# Substitutions in a nanobody against a POTRA domain-containing protein

The target is a POTRA domain-containing protein from Tenacibaculum sp. SG-28.

Target sequence: MRLFKNIGITTLLFLISSLLSAQEYNLKLSAKDNLDRQVLKSITHKNKFKTETALLLEFEKIEAILKRKGYFNYQYTTTKNRNTFTYKFTLQKKQT

Starting nanobody, numbered sequentially along the chain: QVQLVESGGGLVQAGGSLRLSCAASGFTSSIRLDGWYRQAPGKEREFVAAIGRSSGNTYYADSVKGRFTISRDNAKNTVYLQMNSLKPEDTAVYYCAVLELDEDNPDEYYEYWGQGTQVTVSS

Predicted complex (target, then binder):
Amino acid sequence: MRLFKNIGITTLLFLISSLLSAQEYNLKLSAKDNLDRQVLKSITHKNKFKTETALLLEFEKIEAILKRKGYFNYQYTTTKNRNTFTYKFTLQKKQT
Amino acid sequence: QVQLVESGGGLVQAGGSLRLSCAASGFTSSIRLDGWYRQAPGKEREFVAAIGRSSGNTYYADSVKGRFTISRDNAKNTVYLQMNSLKPEDTAVYYCAVLELDEDNPDEYYEYWGQGTQVTVSS
Repeated sequence: MRLFKNIGITTLLFLISSLLSAQEYNLKLSAKDNLDRQVLKSITHKNKFKTETALLLEFEKIEAILKRKGYFNYQYTTTKNRNTFTYKFTLQKKQT
Repeated sequence: QVQLVESGGGLVQAGGSLRLSCAASGFTSSIRLDGWYRQAPGKEREFVAAIGRSSGNTYYADSVKGRFTISRDNAKNTVYLQMNSLKPEDTAVYYCAVLELDEDNPDEYYEYWGQGTQVTVSS
């Protein structure tokens, strides 16, 4: 059973409690190689999220986009600092 | 038709193990997280574990890392949560849940929830 879309309900629950402090999760992509950074910057994605799970779903989208661009052998490491998740990529050579 | 059917809850002694199952069918997107959440009496529902349907990536709450393992059997459309070294503080109703990307509006997603299964860890 489907509960609800995330957009409409968050305004109801957060109107009062979000005045105090809303936890915000941040997604960052990085790479040491300049060409890899250019590829990552070409991917449109959200950067800020209300929940960790929403951030993780966006990361799943980013991986799917990389595979559609022909990057099947990429590697990454994850660093978490507070609520900021940084994924540092090595994309390897594009496959056609 | 989306269906989520949980099983495997019960009573177990501290230090014991339990395996939860969630039969999850009727989804249309491969970009989704299949997972488990829990809610203890008087507490907010909290994330436990998730697995990416397409990626196979696994994700865990810090409180369960090293003790719980999430896995998926694609042939059976079933997600499992293996819970080892159980503690009384793991006592909760465990919910199977799926977050599925809206392929038509990819800035949005859908949430689907099971009815929950009780896990009780006695001391």

All structures and binding outcomes here come from computation, not experiment.

## 1. Positions 32, 33 and 59

Once R to P at position 32, L to V at 33 and Y to H at 59 were introduced, the binder was predicted to bind more loosely. In a shifted pose, P32 and V33 in CDR1 packed against the target's L57. However, V33 and CDR2's H59 both lost contact with the target's E60, a possible cause.

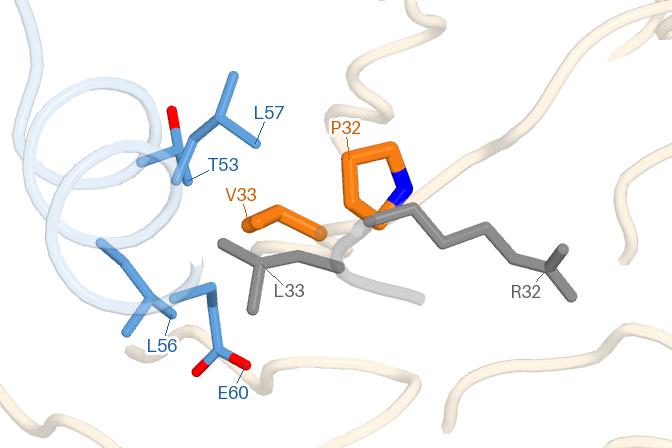
L33V and R32P near target T53, L56, L57 and E60, with old side chains gray, new ones orange and target residues blue. These views use one predicted model apiece and draw its polar contacts as dashes; only those that persist from model to model count as bonds in the text.

## 2. Positions 31, 33, 55 and 59

Predicted affinity after I to V at position 31, L to Y at 33, S to Y at 55 and Y to E at 59 was greatly reduced. No reliable complex emerged. All four original residues had touched the target's E60, and the new glutamate may have repelled it.

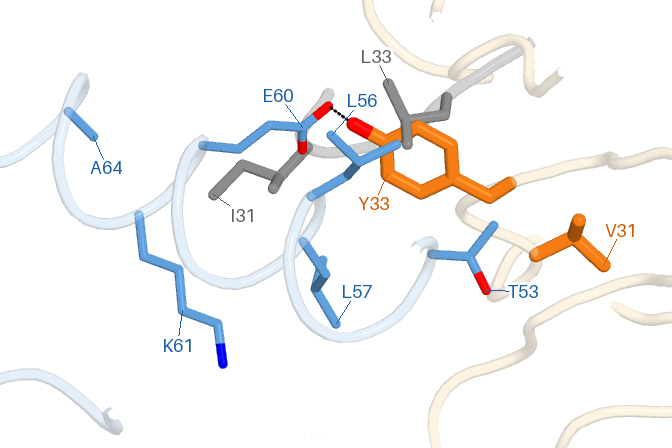
L33Y and I31V near target L56, L57, E60 and K61.

## 3. Position 31

The mutant with I to Y at position 31 was flagged as probably looser than the working design. Isoleucine had packed against the target's E60, K61 and A64. Tyrosine kept only A64 and hydrogen-bonded to target R68, apparently a poor exchange.

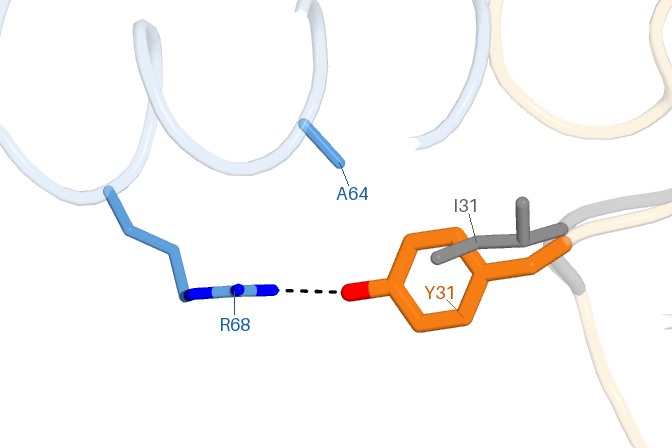
I31Y near target A64 and R68, with the old binder laid onto the new pose.

## 4. Positions 99, 101 and 102

With L to D at position 99, L to N at 101 and D to G at 102, the binder was expected to bind far less avidly. The model found no dependable pose. The two CDR3 leucines had covered the target's T53 and K61, packing that polar replacements probably could not supply.

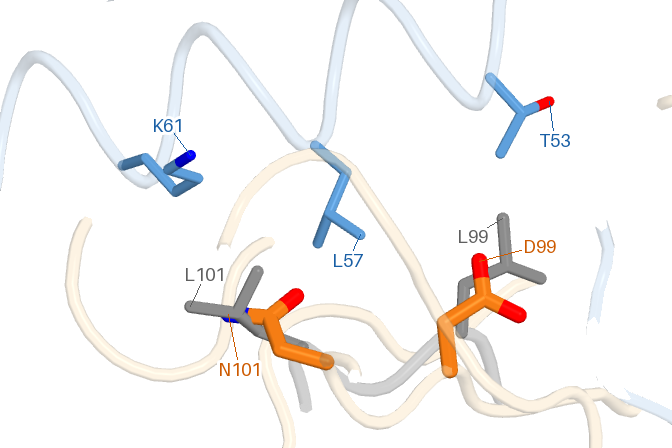
L99D and L101N, laid onto the earlier pose, near target T53, L57 and K61.

## 5. Position 52

If G to R was made at position 52, predicted binding was much poorer. This CDR2 glycine had grazed the target's E60. Arginine offered a complementary charge, yet no credible complex formed, suggesting too little room for it.

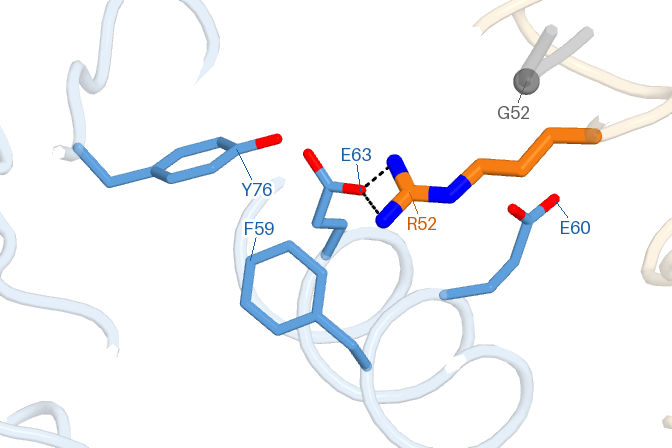
G52R near target F59, E60, E63 and Y76.

## 6. Position 33

For L to N at position 33, predicted binding went down sharply. Leucine had rested on L56, L57 and E60 of the target's helix, whereas asparagine left the pose uncertain. Because the two are similar in size, this patch appeared to need a hydrophobic partner.

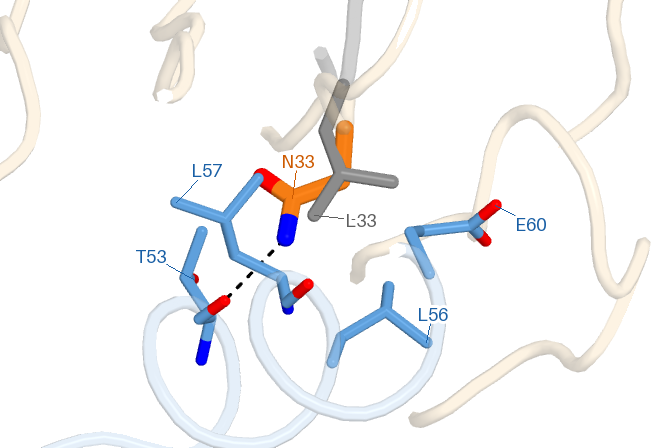
L33N near target T53, L56, L57 and E60.

## 7. Position 59

Once Y to M at position 59 was in place, the modelled binding was looser. Methionine kept the packing on the target's L56 and added its E52 and F85, but lacked tyrosine's hydroxyl for bonding to target E60. The binder's L33 and N57 also lost E60, so extra packing seemingly could not replace that anchor.

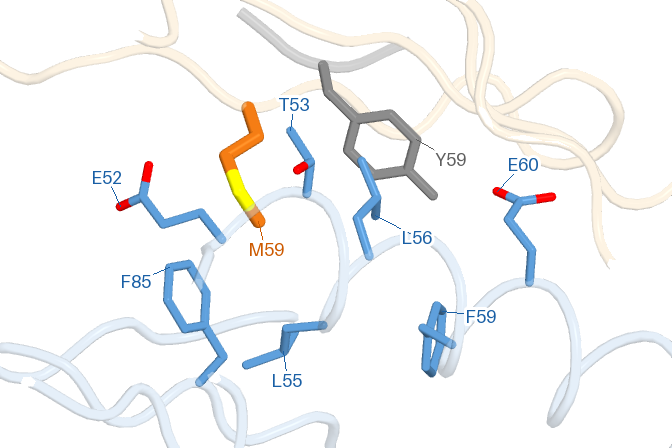
Y59M near target E52, L56, E60 and F85.

## 8. Positions 55, 101, 109 and 112

Computed affinity after S to A at position 55, L to F at 101, Y to D at 109 and Y to W at 112 was reduced. D109 formed a salt bridge with the target's K46, but A55 could not hydrogen-bond to target E60. The pose moved, and CDR3 lost backbone hydrogen bonds to target K46 and K61, perhaps outweighing the gain.

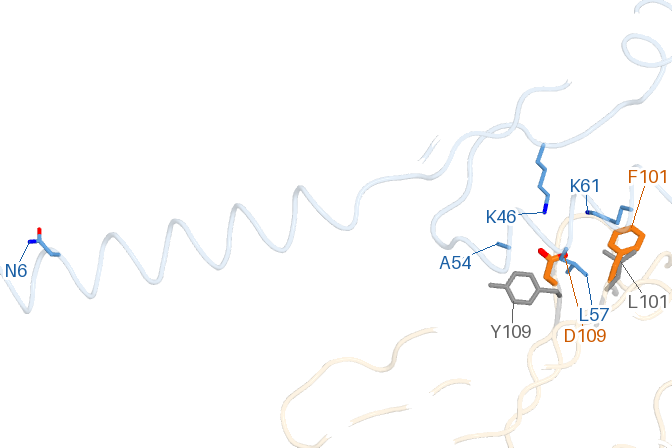
Y109D and L101F near target K46, A54, L57 and K61.

## 9. Positions 33, 52, 107 and 112

The mutant with L to F at position 33, G to V at 52, D to N at 107 and Y to R at 112 was predicted to be far looser than the working design. It had no trustworthy pose. Enlarging two residues beside the target's E60 may have crowded it, though no substitution could be singled out.

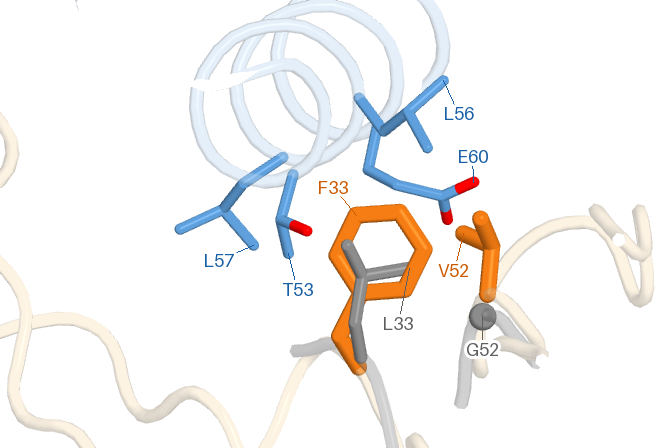
L33F and G52V, laid onto the earlier pose, near target T53, L56, L57 and E60.

## 10. Position 105

With N to S at position 105, the binder was expected to bind more avidly, and this mutant became the working design. The pose shifted, but neither side chain at this CDR3 position touched the target consistently, so contacts did not explain the gain.

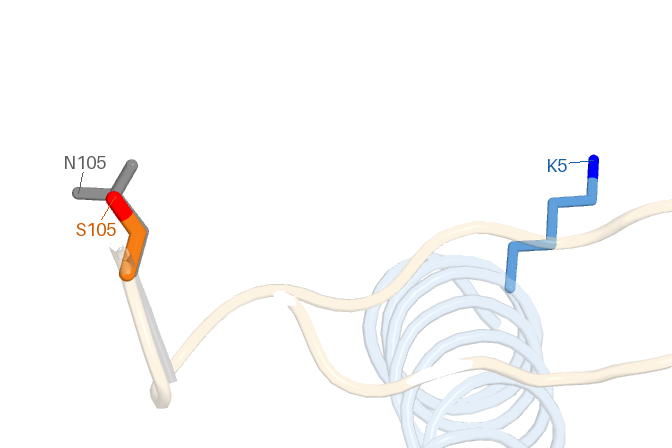
N105S with target K5.

## 11. Positions 52, 101 and 105

If G to A at position 52, L to P at 101 and S to N at 105 were combined, predicted binding was much poorer. A52 packed on the target's E60, and position 101 moved from target K61 to L57. The binder's L33 lost E60 as the pose changed. Proline may have distorted CDR3, but this mutant also undid the serine substitution.

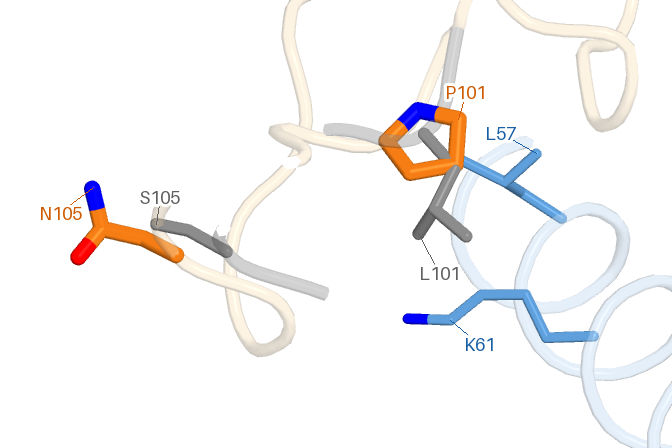
L101P and S105N near target L57 and K61.

## 12. Positions 55, 57, 107 and 109

For S to Q at position 55, N to H at 57, D to R at 107 and Y to F at 109, predicted binding fell steeply. F109 preserved tyrosine's packing, but Q55 and H57 both gave up hydrogen bonds to the target's E60. R107 lost the backbone bond to target K46, possibly through charge repulsion.

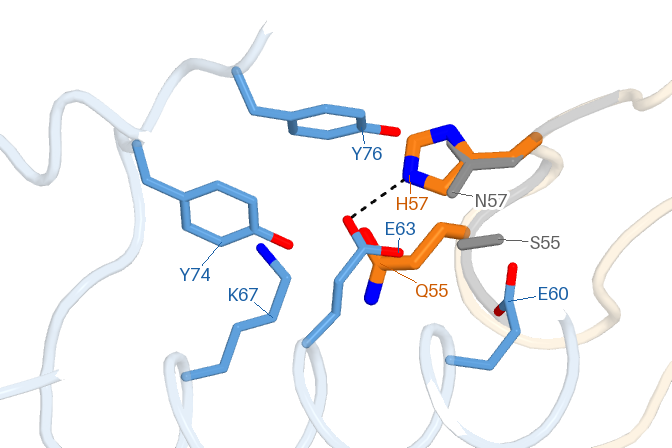
N57H and S55Q near target E60, E63 and Y76, with the old binder laid onto the new pose.

## 13. Positions 100, 101 and 109

Once E to R at position 100, L to A at 101 and Y to D at 109 were made, the binder was predicted to hold the target more loosely. D109 formed salt bridges with target K46 and K61 but lost tyrosine's packing on target A54. Exposed charge pairs may have been worth less than the larger side chains at 101 and 109.

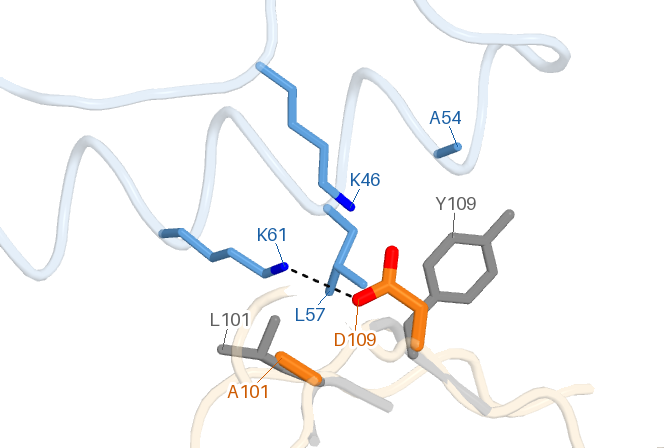
Y109D and L101A near target K46, A54, L57 and K61.

## 14. Position 57

Predicted affinity after N to R at position 57 was reduced. Asparagine had hydrogen-bonded to the target's E60 and E63. Arginine formed a salt bridge with E63 and reached target Y76 but released E60, plausibly the more valuable partner here.

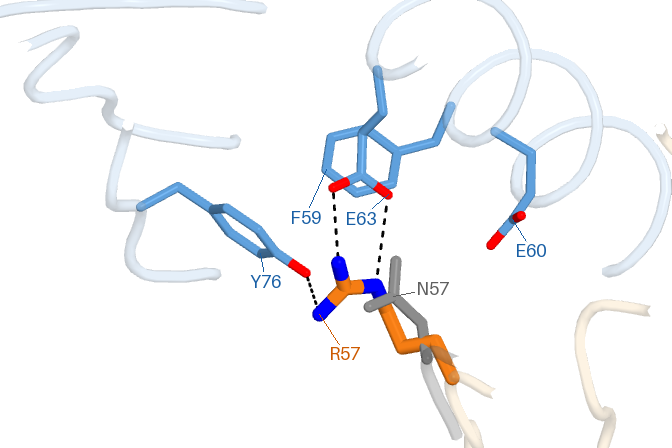
N57R near target E60, E63 and Y76.

## 15. Positions 33, 52 and 57

The mutant with L to F at position 33, G to S at 52 and N to R at 57 was flagged as probably tighter, and became the working design. F33 covered the same target residues as leucine, R57 paired with target E63, and S52 added a hydrogen bond to target E60.

That bond may have replaced the one arginine gave up, although S52 was never tested alone. F33 and R57 had each appeared in weaker mutants, so context evidently mattered.

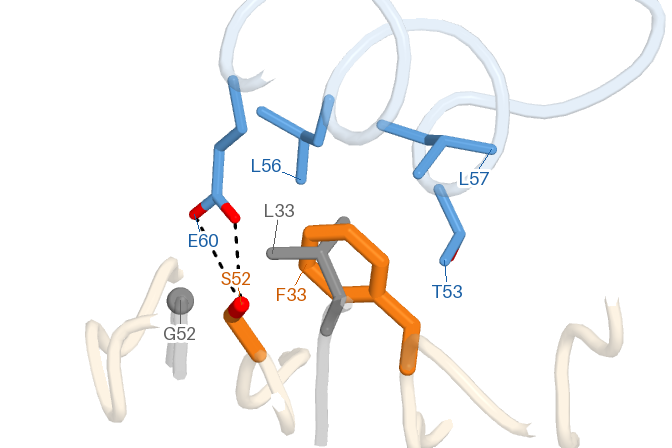
L33F and G52S near target T53, L56, L57 and E60.

## 16. Positions 33, 109 and 111

With F to E at position 33, Y to D at 109 and E to D at 111, the binder was expected to bind far less avidly. No convincing pose remained. E33 probably put a charge against the target's leucines and near its E60, while the shorter D111 may have missed target T51, which glutamate had hydrogen-bonded.

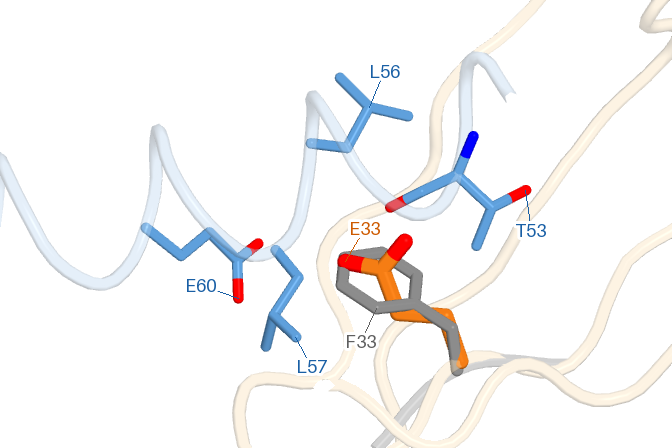
F33E, laid onto the earlier pose, near target T53, L56, L57 and E60.

## 17. Positions 55, 99, 107 and 111

If S to D at position 55, L to S at 99, D to Q at 107 and E to S at 111 were made, modelled binding was much poorer. The complex could not be placed reliably. D55 may have repelled the target's E60, and serine was unlikely to match leucine's packing on target T53, A54 and L57.

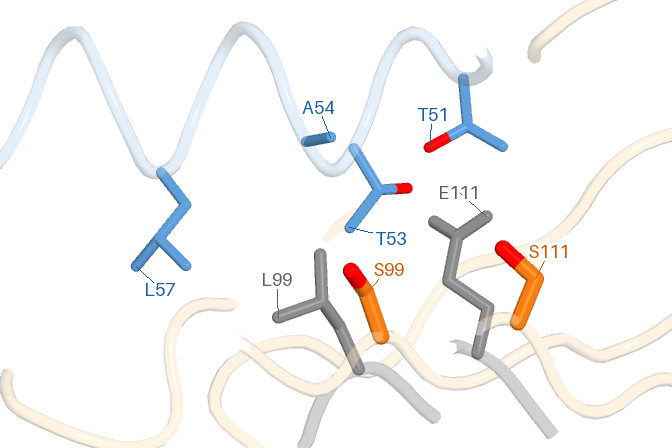
L99S and E111S near target T51, T53, A54 and L57.

## 18. Positions 55, 58, 100 and 108

For S to T at position 55, T to P at 58, E to G at 100 and E to D at 108, predicted binding went up, and all four were kept. T55 retained the hydrogen bond to the target's E60 and added packing, plausibly through its methyl group. The others made little or no contact but could have affected loop shape, so the credit remained unassigned.

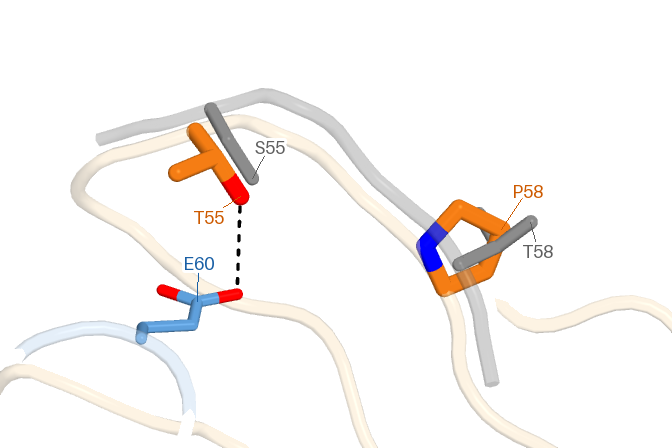
S55T and T58P with target E60.

## What the predictions favor

This last mutant was the best overall, with far better predicted binding than the start. It carried F33, S52, T55, R57, P58, G100, S105 and D108.

Final sequence: QVQLVESGGGLVQAGGSLRLSCAASGFTSSIRFDGWYRQAPGKEREFVAAISRSTGRPYYADSVKGRFTISRDNAKNTVYLQMNSLKPEDTAVYYCAVLGLDEDSPDDYYEYWGQGTQVTVSS

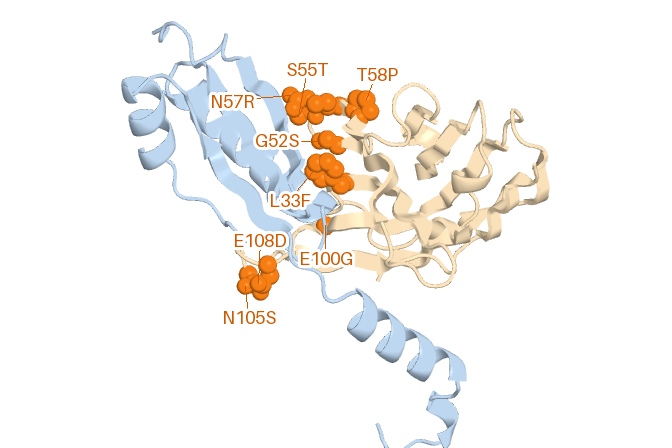
The final complex, with the target pale blue, the binder pale orange and side chains that differ from the start as orange spheres.

The predictions favor hydrophobic cover for the target's helical T53, A54, L56 and L57, supplied by the binder's F33, F47, L99 and Y109. They also favor hydroxyl donors around target E60, here S52, T55 and Y59, with R57 pairing with target E63 in that setting. At the edges, the binder's Y37, D107 and E111 hydrogen-bonded to target T53, K46 and T51, respectively.

The models argue against asparagine or glutamate at binder position 33, bulk at 52, tyrosine at 31, polar residues at 99 and acids facing target E60, though several of these appeared only in combinations. Above all, they disfavor giving up a hydrogen bond to E60 without replacing it.